Designing a nanobody against a bacterial excisionase-family protein

The target is a bacterial DNA binding domain protein of the excisionase family. The site considered here takes in parts of its helices, strands and loops.

Target sequence: MAPEQNRWLSAEEIAHHLGVSIDTIYRWIAGRGMPAHKVGRLWKCKTDEVDEWVKAGGAADKSRQDQAE

The binder is a 118-residue nanobody, with the loops CDR1, CDR2 and CDR3 set in a supporting framework.

Starting design: EVQLVESGGGLVQPGRSLTLSCAASGFDIDDYFMGWYRQAPGKQRELVAAINDDDSHAADSVKGRFTISRDNAKNSIYLQMNSLRPEDTALYYCARVETSGGRLYAVWGQGTQVTVSS

Structure prediction before any mutation:
């Protein structure tokens, strides 16, 4: 089953969705450019943006991926 | 105009402490992930610590020794560096971090030098 495109997930929800810790999510946002947006006072991820980022290899285990450009 | 101005670097002996400060202007720091990065000569720039409204993260190499914090009223972030080691020697940059289209973008300050030498 596909969820509706462009759902807004909290950091906690996206962590559960991807099967990783919430600490990993913060590292991916700040170190690997995982897409995230501020919605009000909360940081949220859009499902389709994260899916595209994963398909482009952003979540792959590459040790040098933790740098800002 | 967007600016980040780092301060607090210096020459210190191993085991000592320093506090770095980063004053931001032209934007609200609570709208972004903010971070400290460092670059030693001949090495790649690396993430040291990052902070948002609710949470912070420190790189494994500095966890337990360095603490990032922020003061929204002063629009500033800080890096408390304890138990400094020679391998912490680097140019330290404050950064405003944003992502767009799955890419990481940062606005950088000019950096503040930290030198740890016995």
């Amino acid at each position: 089953m596909a969820p509706e495109q462009n759902r807004w997930l909290s950091a906690e929800e996206i962590a559960h969705h991807l099967g990783v810790s919430i600490d990993t999510i913060y590292r991916w946002i700040a170190g690997r450019g995982m897409p995230a947006h501020k919605v009000g006072r909360l940081w949220k991820c859009k499902t389709d943006e994260v899916d595209e980022w994963v398909k482009a290899g952003g979540a792959a285990d590459k040790s040098r991926q933790d740098q800002a450009e | 105009e967007v600016q980040l101005v780092e301060s607090g670097g210096g020459l210190v002996q191993p085991g000592r402490s320093l506090t770095l400060s980063c004053a931001a202007s032209g934007f609200d720091i609570d709208d972004y992930f903010m971070g400290w990065y460092r670059q030693a000569p001949g090495k790649q720039r690396e993430l040291v610590a990052a902070i948002n409204d609710d949470d912070s993260h420190a790189a494994d190499s500095v966890k337990g020794r360095f603490t990032i914090s922020r003061d929204n009223a002063k629009n500033s972030i800080y890096l408390q560096m304890n138990s400094l080691r020679p391998e912490d020697t680097a140019l330290y940059y404050c950064a405003r971090v944003e992502t767009s289209g799955g890419r990481l973008y940062a606005v950088w300050g000019q950096g503040t030098q930290v030198t740890v030498s016995s």

Residues are numbered sequentially along each chain, not by an antibody scheme. All structures and outcomes here are computed predictions, with no experiment behind them. At the outset, the nanobody cannot be placed on the target with confidence.

The first variant carries H57V in CDR2 and ranks higher than the start. The nanobody now has a defined position, with V57 against D23, Y26 and R27 on a target helix. A compact hydrophobic side chain probably suits the tyrosine ring and the carbon portions of its charged neighbours. The edit is kept.

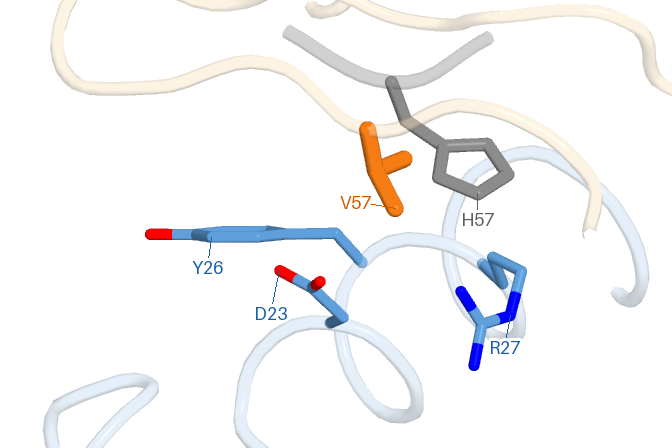
H57V beside target D23, Y26 and R27, with the old side chain gray, the new one orange and target residues blue. Each close-up shows one of several predicted models, with close polar atoms joined by dashes; the text follows the consensus of the predictions, so the two can differ.

With Y32L in CDR1, the modelled interaction gets weaker. Binder Y32 only grazes target W43, yet with leucine the complex no longer has a reliable arrangement. So light a contact does not explain the loss, though the ring may help shape the loop. Tyrosine stays.

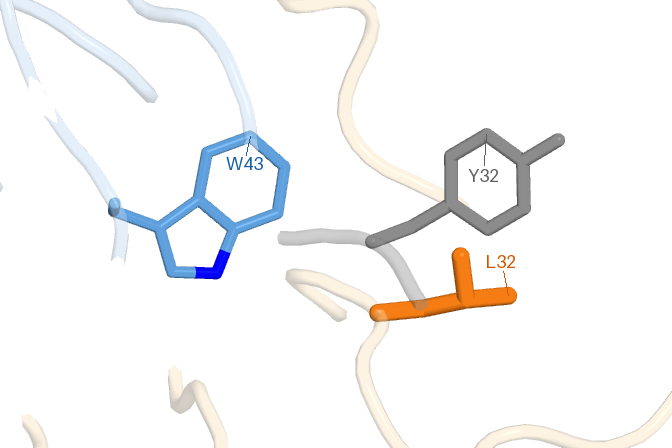
Y32L shown with target W43.

D30E, also in CDR1, leaves the ranking about where it was. Either residue hydrogen bonds to target K38 through its backbone, which may be why a longer side chain matters little. Binder T99 gains a contact with target W43, but the edit is not adopted.

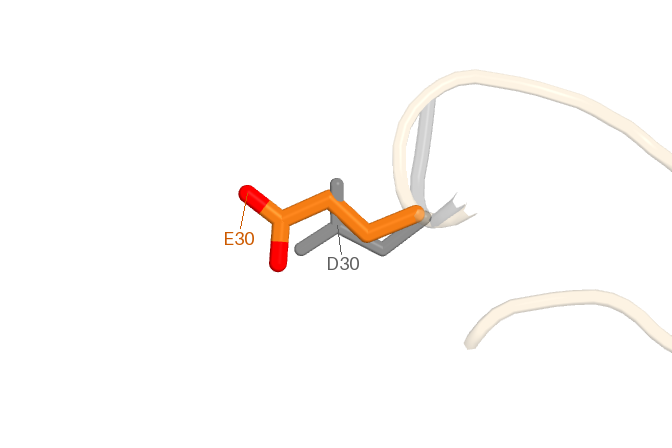
D30E, with no target residue near enough to draw.

The CDR2 edit D55M is computed to be favorable. Aspartate lies against target Y26, whereas methionine reaches target I22 as well, and binder N52 now touches and hydrogen bonds to that same tyrosine. A long, uncharged side chain plausibly covers this hydrophobic patch better than a short acid. D55M joins H57V in the best design so far.

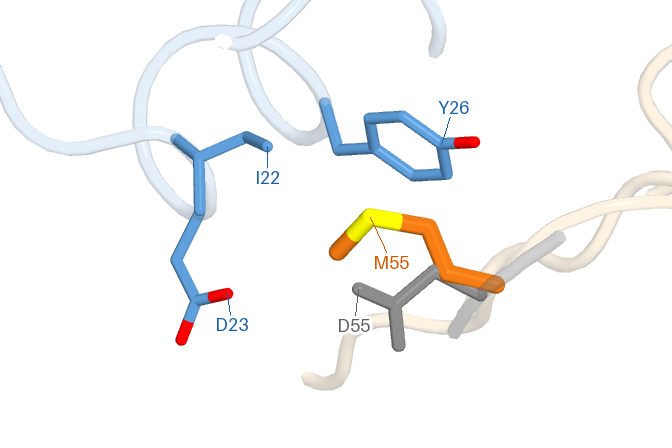
D55M beside target I22, D23 and Y26.

L104I in CDR3 ranks lower. Leucine rests on target G31, while isoleucine touches both G31 and R32, and binder D54 gains a hydrogen bond to target Y26. These added contacts do not account for the decline. Branching close to the backbone may be awkward in this arrangement of the loop, and the variant is set aside.

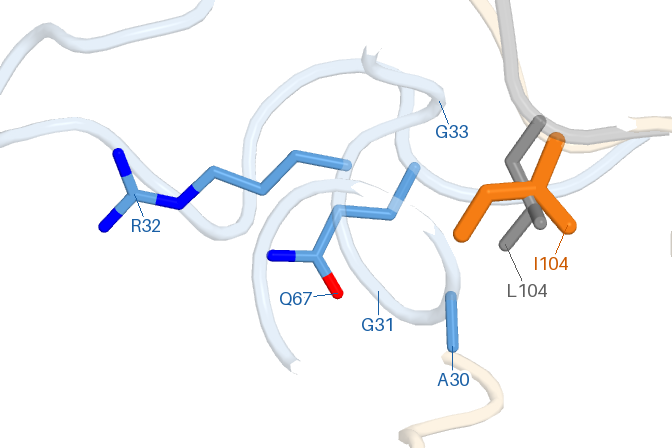
L104I among target A30, G31, R32, G33 and Q67.

Combining F33E in CDR1 with L104N in CDR3 makes the modelled interaction far weaker. Beforehand, binder F33 sits against target Y26, I29 and W43, and binder L104 against target G31. Afterwards, the nanobody's placement is uncertain. Both edits put polar groups where hydrophobic ones met the target, a likely cost, although their shares cannot be separated. Neither is kept.

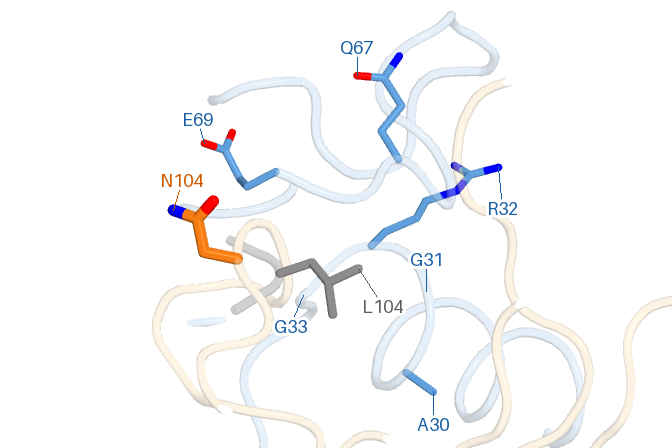
L104N, with the variant laid onto the earlier design's pose, near target A30, G31, R32, G33, Q67 and E69.

M55H in CDR2 together with T99S in CDR3 ranks about level with the best design so far. Histidine keeps methionine's contact with target Y26, loses I22 and hydrogen bonds to D23. Serine retains threonine's backbone pairing with target A36, but its packing moves from target I29 and A36 to G33, and its side-chain hydrogen bond moves from the backbone of A36 to that of I29. Binder L104 gains target A30 and G33, while binder K63 loses a salt bridge to target D23. Gains and losses may cancel, and the pair is not carried forward.

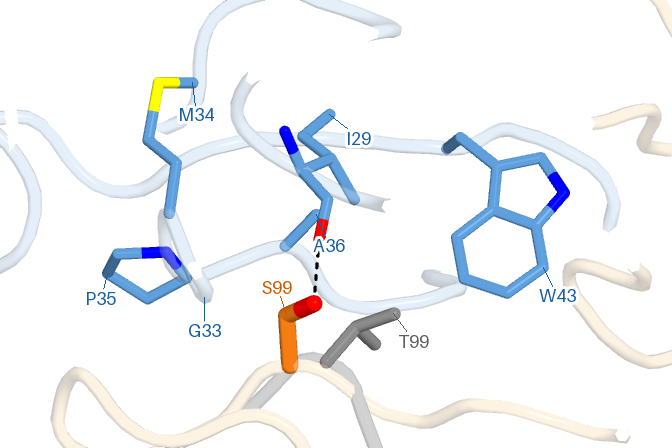
T99S with target I29, G33, M34, P35, A36 and W43.

N52D in CDR2 is computed to be unfavorable. Asparagine hydrogen bonds to target Y26 and lies against Y26 and W43. Aspartate instead forms a salt bridge with target K38 and a hydrogen bond with W43. Meanwhile binder D31 and D53 lose their salt bridges to that lysine, and binder D30 switches from it to target R41. Another acid seems to compete with those already nearby, so N52 stays.

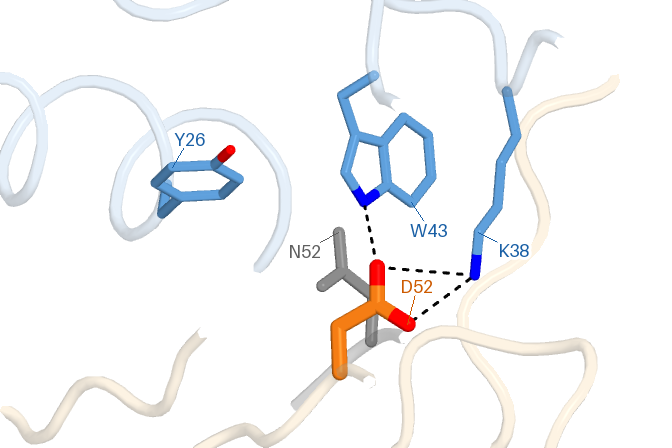
N52D alongside target Y26, K38 and W43.

At the neighbouring CDR2 position, D53Y lowers the ranking. Aspartate has a salt bridge to target K38 and a hydrogen bond to W43, which tyrosine exchanges for packing and a hydrogen bond with target R41. Farther off, binder T99 loses its backbone pairing with target A36 and moves toward G33 and M34. Either the lost charge or the disturbed CDR3 could be responsible. Aspartate is retained.

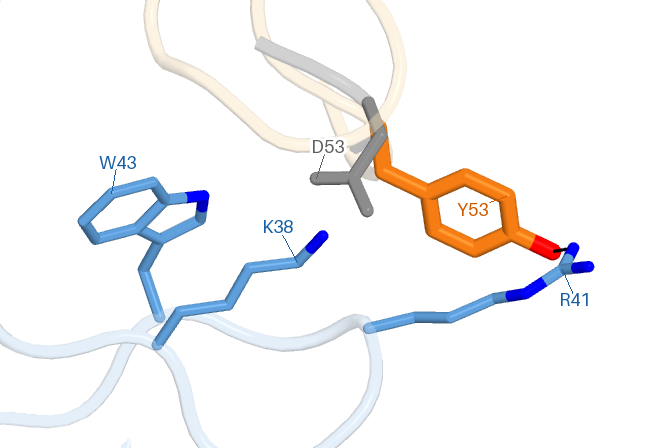
D53Y near target K38, R41 and W43.

When E98D and T99S are made together in CDR3, the modelled interaction gets stronger. Neither acid at position 98 makes a lasting contact with the target. Serine gives up threonine's packing against target I29 and A36 and its backbone pairing, instead touching target G33 and hydrogen bonding to the backbone of M34 and A36. Binder L104 adds target A30 and G33, although binder D31 loses its salt bridge to target K38. Shorter side chains may let the loop settle better, but neither edit is tested alone. Both are carried forward.

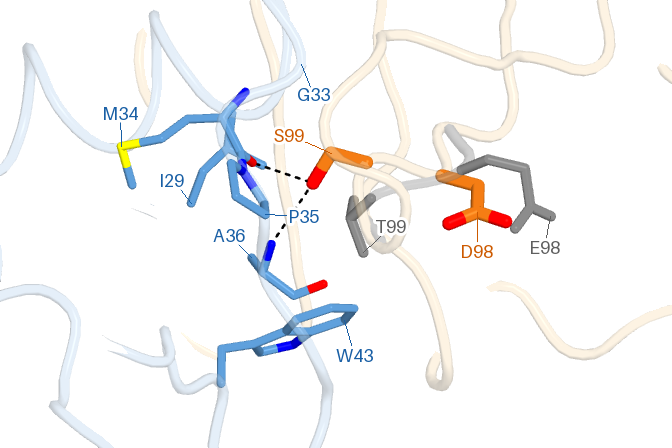
T99S and E98D with target I29, G33, M34, P35, A36 and W43.

The next variant pairs L104I with A106H in CDR3, and it ranks higher. The nanobody shifts on the target. Where leucine touched target A30, G31, G33 and A68, isoleucine meets I29, G33, A36 and W43, a more hydrophobic set. Binder A106 only brushed target E69, whereas histidine hydrogen bonds to the backbone of target A30. Binder D30 and D31 gain salt bridges to target R41, and binder D53 loses its bridge to K38.

Both edits are kept. Because L104I alone ranked lower earlier, its effect may depend on H106 or on the intervening edits at 98 and 99, or the histidine may simply outweigh it.

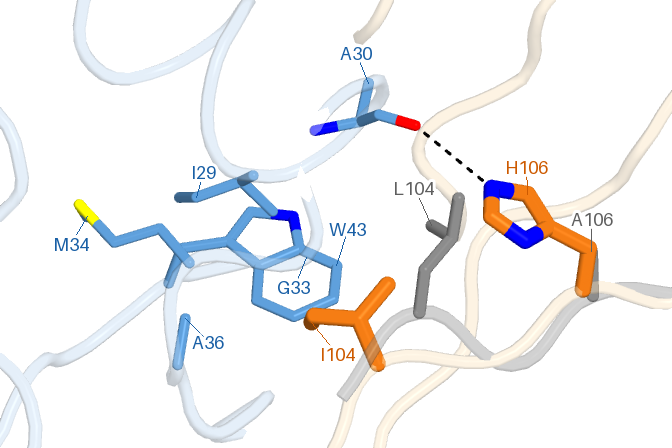
L104I and A106H, with the old binder laid onto the new pose, near target I29, A30, G33, M34, A36 and W43.

Y32W in CDR1 with G102A in CDR3 is computed to be strongly unfavorable. Binder Y32 had come to rest against target K38, but tryptophan only skims W43. Binder G102 had a backbone hydrogen bond with the backbone of target A36, and alanine holds no steady contact. The nanobody moves, separating binder F33 from target A30 and binder D31 from target R41, despite new contacts elsewhere. The larger ring may not fit, or the loop may need glycine's flexibility. Both edits are discarded.

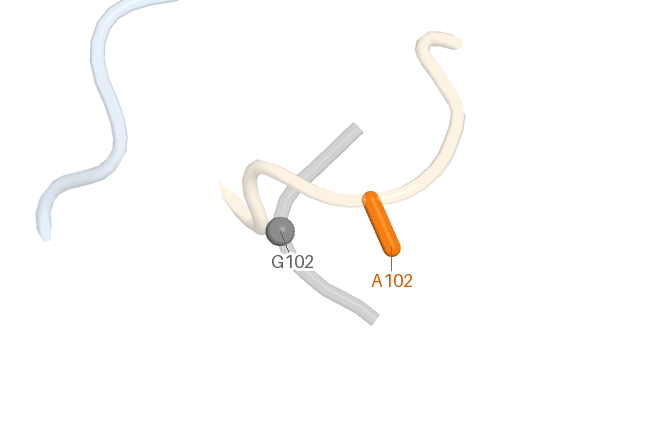
G102A, with the old binder laid onto the new pose and no target residue close enough to show.

F33V in CDR1 is roughly neutral in the ranking. Phenylalanine touches target Y26, A30 and W43, and valine keeps the aromatic partners while losing A30. A smaller hydrophobic side chain appears sufficient here, but with no clear gain, F33 stays.

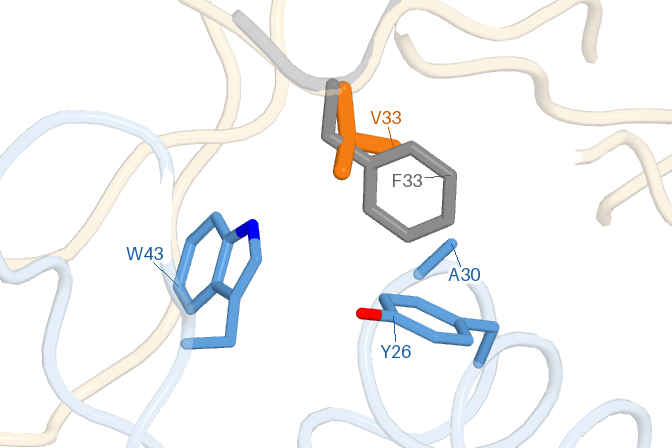
F33V beside target Y26, A30 and W43.

A variant with V97F and G101H, both in CDR3, ranks far lower. Binder V97 had nestled against target A30 and W43, with binder G101 just reaching target H37 and E49. After the edits, no dependable arrangement emerges. Both add bulk, so crowding is a reasonable guess, but it cannot be assigned to either one. The pair is dropped.

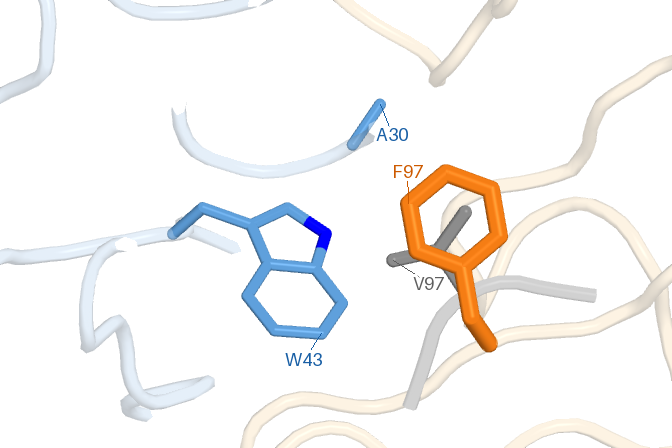
V97F with target A30 and W43.

V97I on its own makes the modelled interaction much weaker. Unlike valine, isoleucine at this CDR3 position touches target A30 without reaching W43. The nanobody is displaced, and binder D30 and D31 lose their salt bridges to target R41, although binder N52 gains contact with target Y26. Such a response to one added carbon suggests a tight space, consistent with the variant containing V97F. Valine remains.

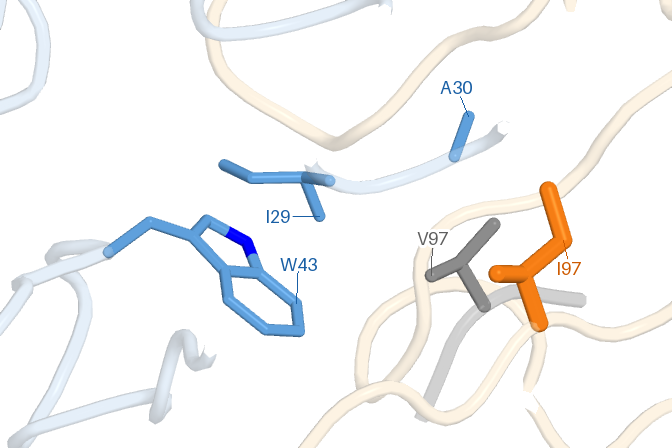
V97I near target I29, A30 and W43.

The edit I29V in the binder's CDR1 ranks higher and is kept. Neither side chain has a persistent contact with the target. Elsewhere, binder N52 gains contact with target Y26, binder D30 loses its salt bridge to target R41, and binder R70 comes near that like-charged arginine. These mixed changes do not explain the improvement, which may arise indirectly through the shape of the loop.

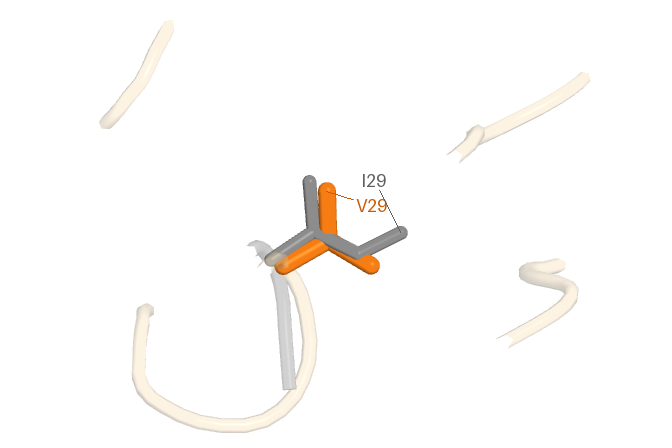
Binder I29V, with no target residue within drawing distance.

This variant is the best overall. It carries I29V, D55M, H57V, E98D, T99S, L104I and A106H, ranks far above the start, and has a confidently predicted interface.

Final design: EVQLVESGGGLVQPGRSLTLSCAASGFDVDDYFMGWYRQAPGKQRELVAAINDDMSVAADSVKGRFTISRDNAKNSIYLQMNSLRPEDTALYYCARVDSSGGRIYHVWGQGTQVTVSS

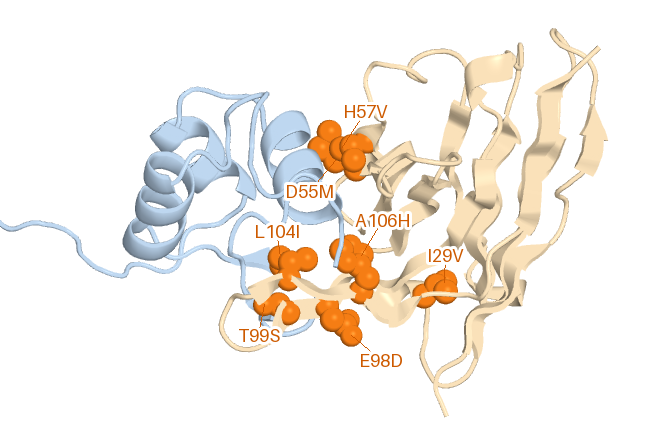
The whole final complex, with the target pale blue, the binder pale orange and side chains that differ from the start as orange spheres.

The predictions favor a binder that covers this target's hydrophobic surface with closely fitted side chains. Binder M55 and V57 lie along the helix bearing target I22, D23, Y26 and R27. Binder F33, V97 and I104 gather around target W43 and the nearby I29 and A30. Position 33 tolerates valine, position 97 appears to need something as small as valine, and isoleucine at 104 is favored only in the company of the other CDR3 edits. Framework residues Y37, Q44, L47 and W108 also touch the target, but are never varied.

Around this core, the favored design uses S99, G102 and H106 to hydrogen bond to the target backbone at A36 and A30. Binder Y32 rests on target K38, and the acids at binder positions 31 and 53 pair with target R41. The predictions argue against extra bulk at binder position 97, another acid at 52, tyrosine at 53 and leucine at 32. They also disfavor polar replacements at 33 and 104 together, and enlarging 32 and 102 together.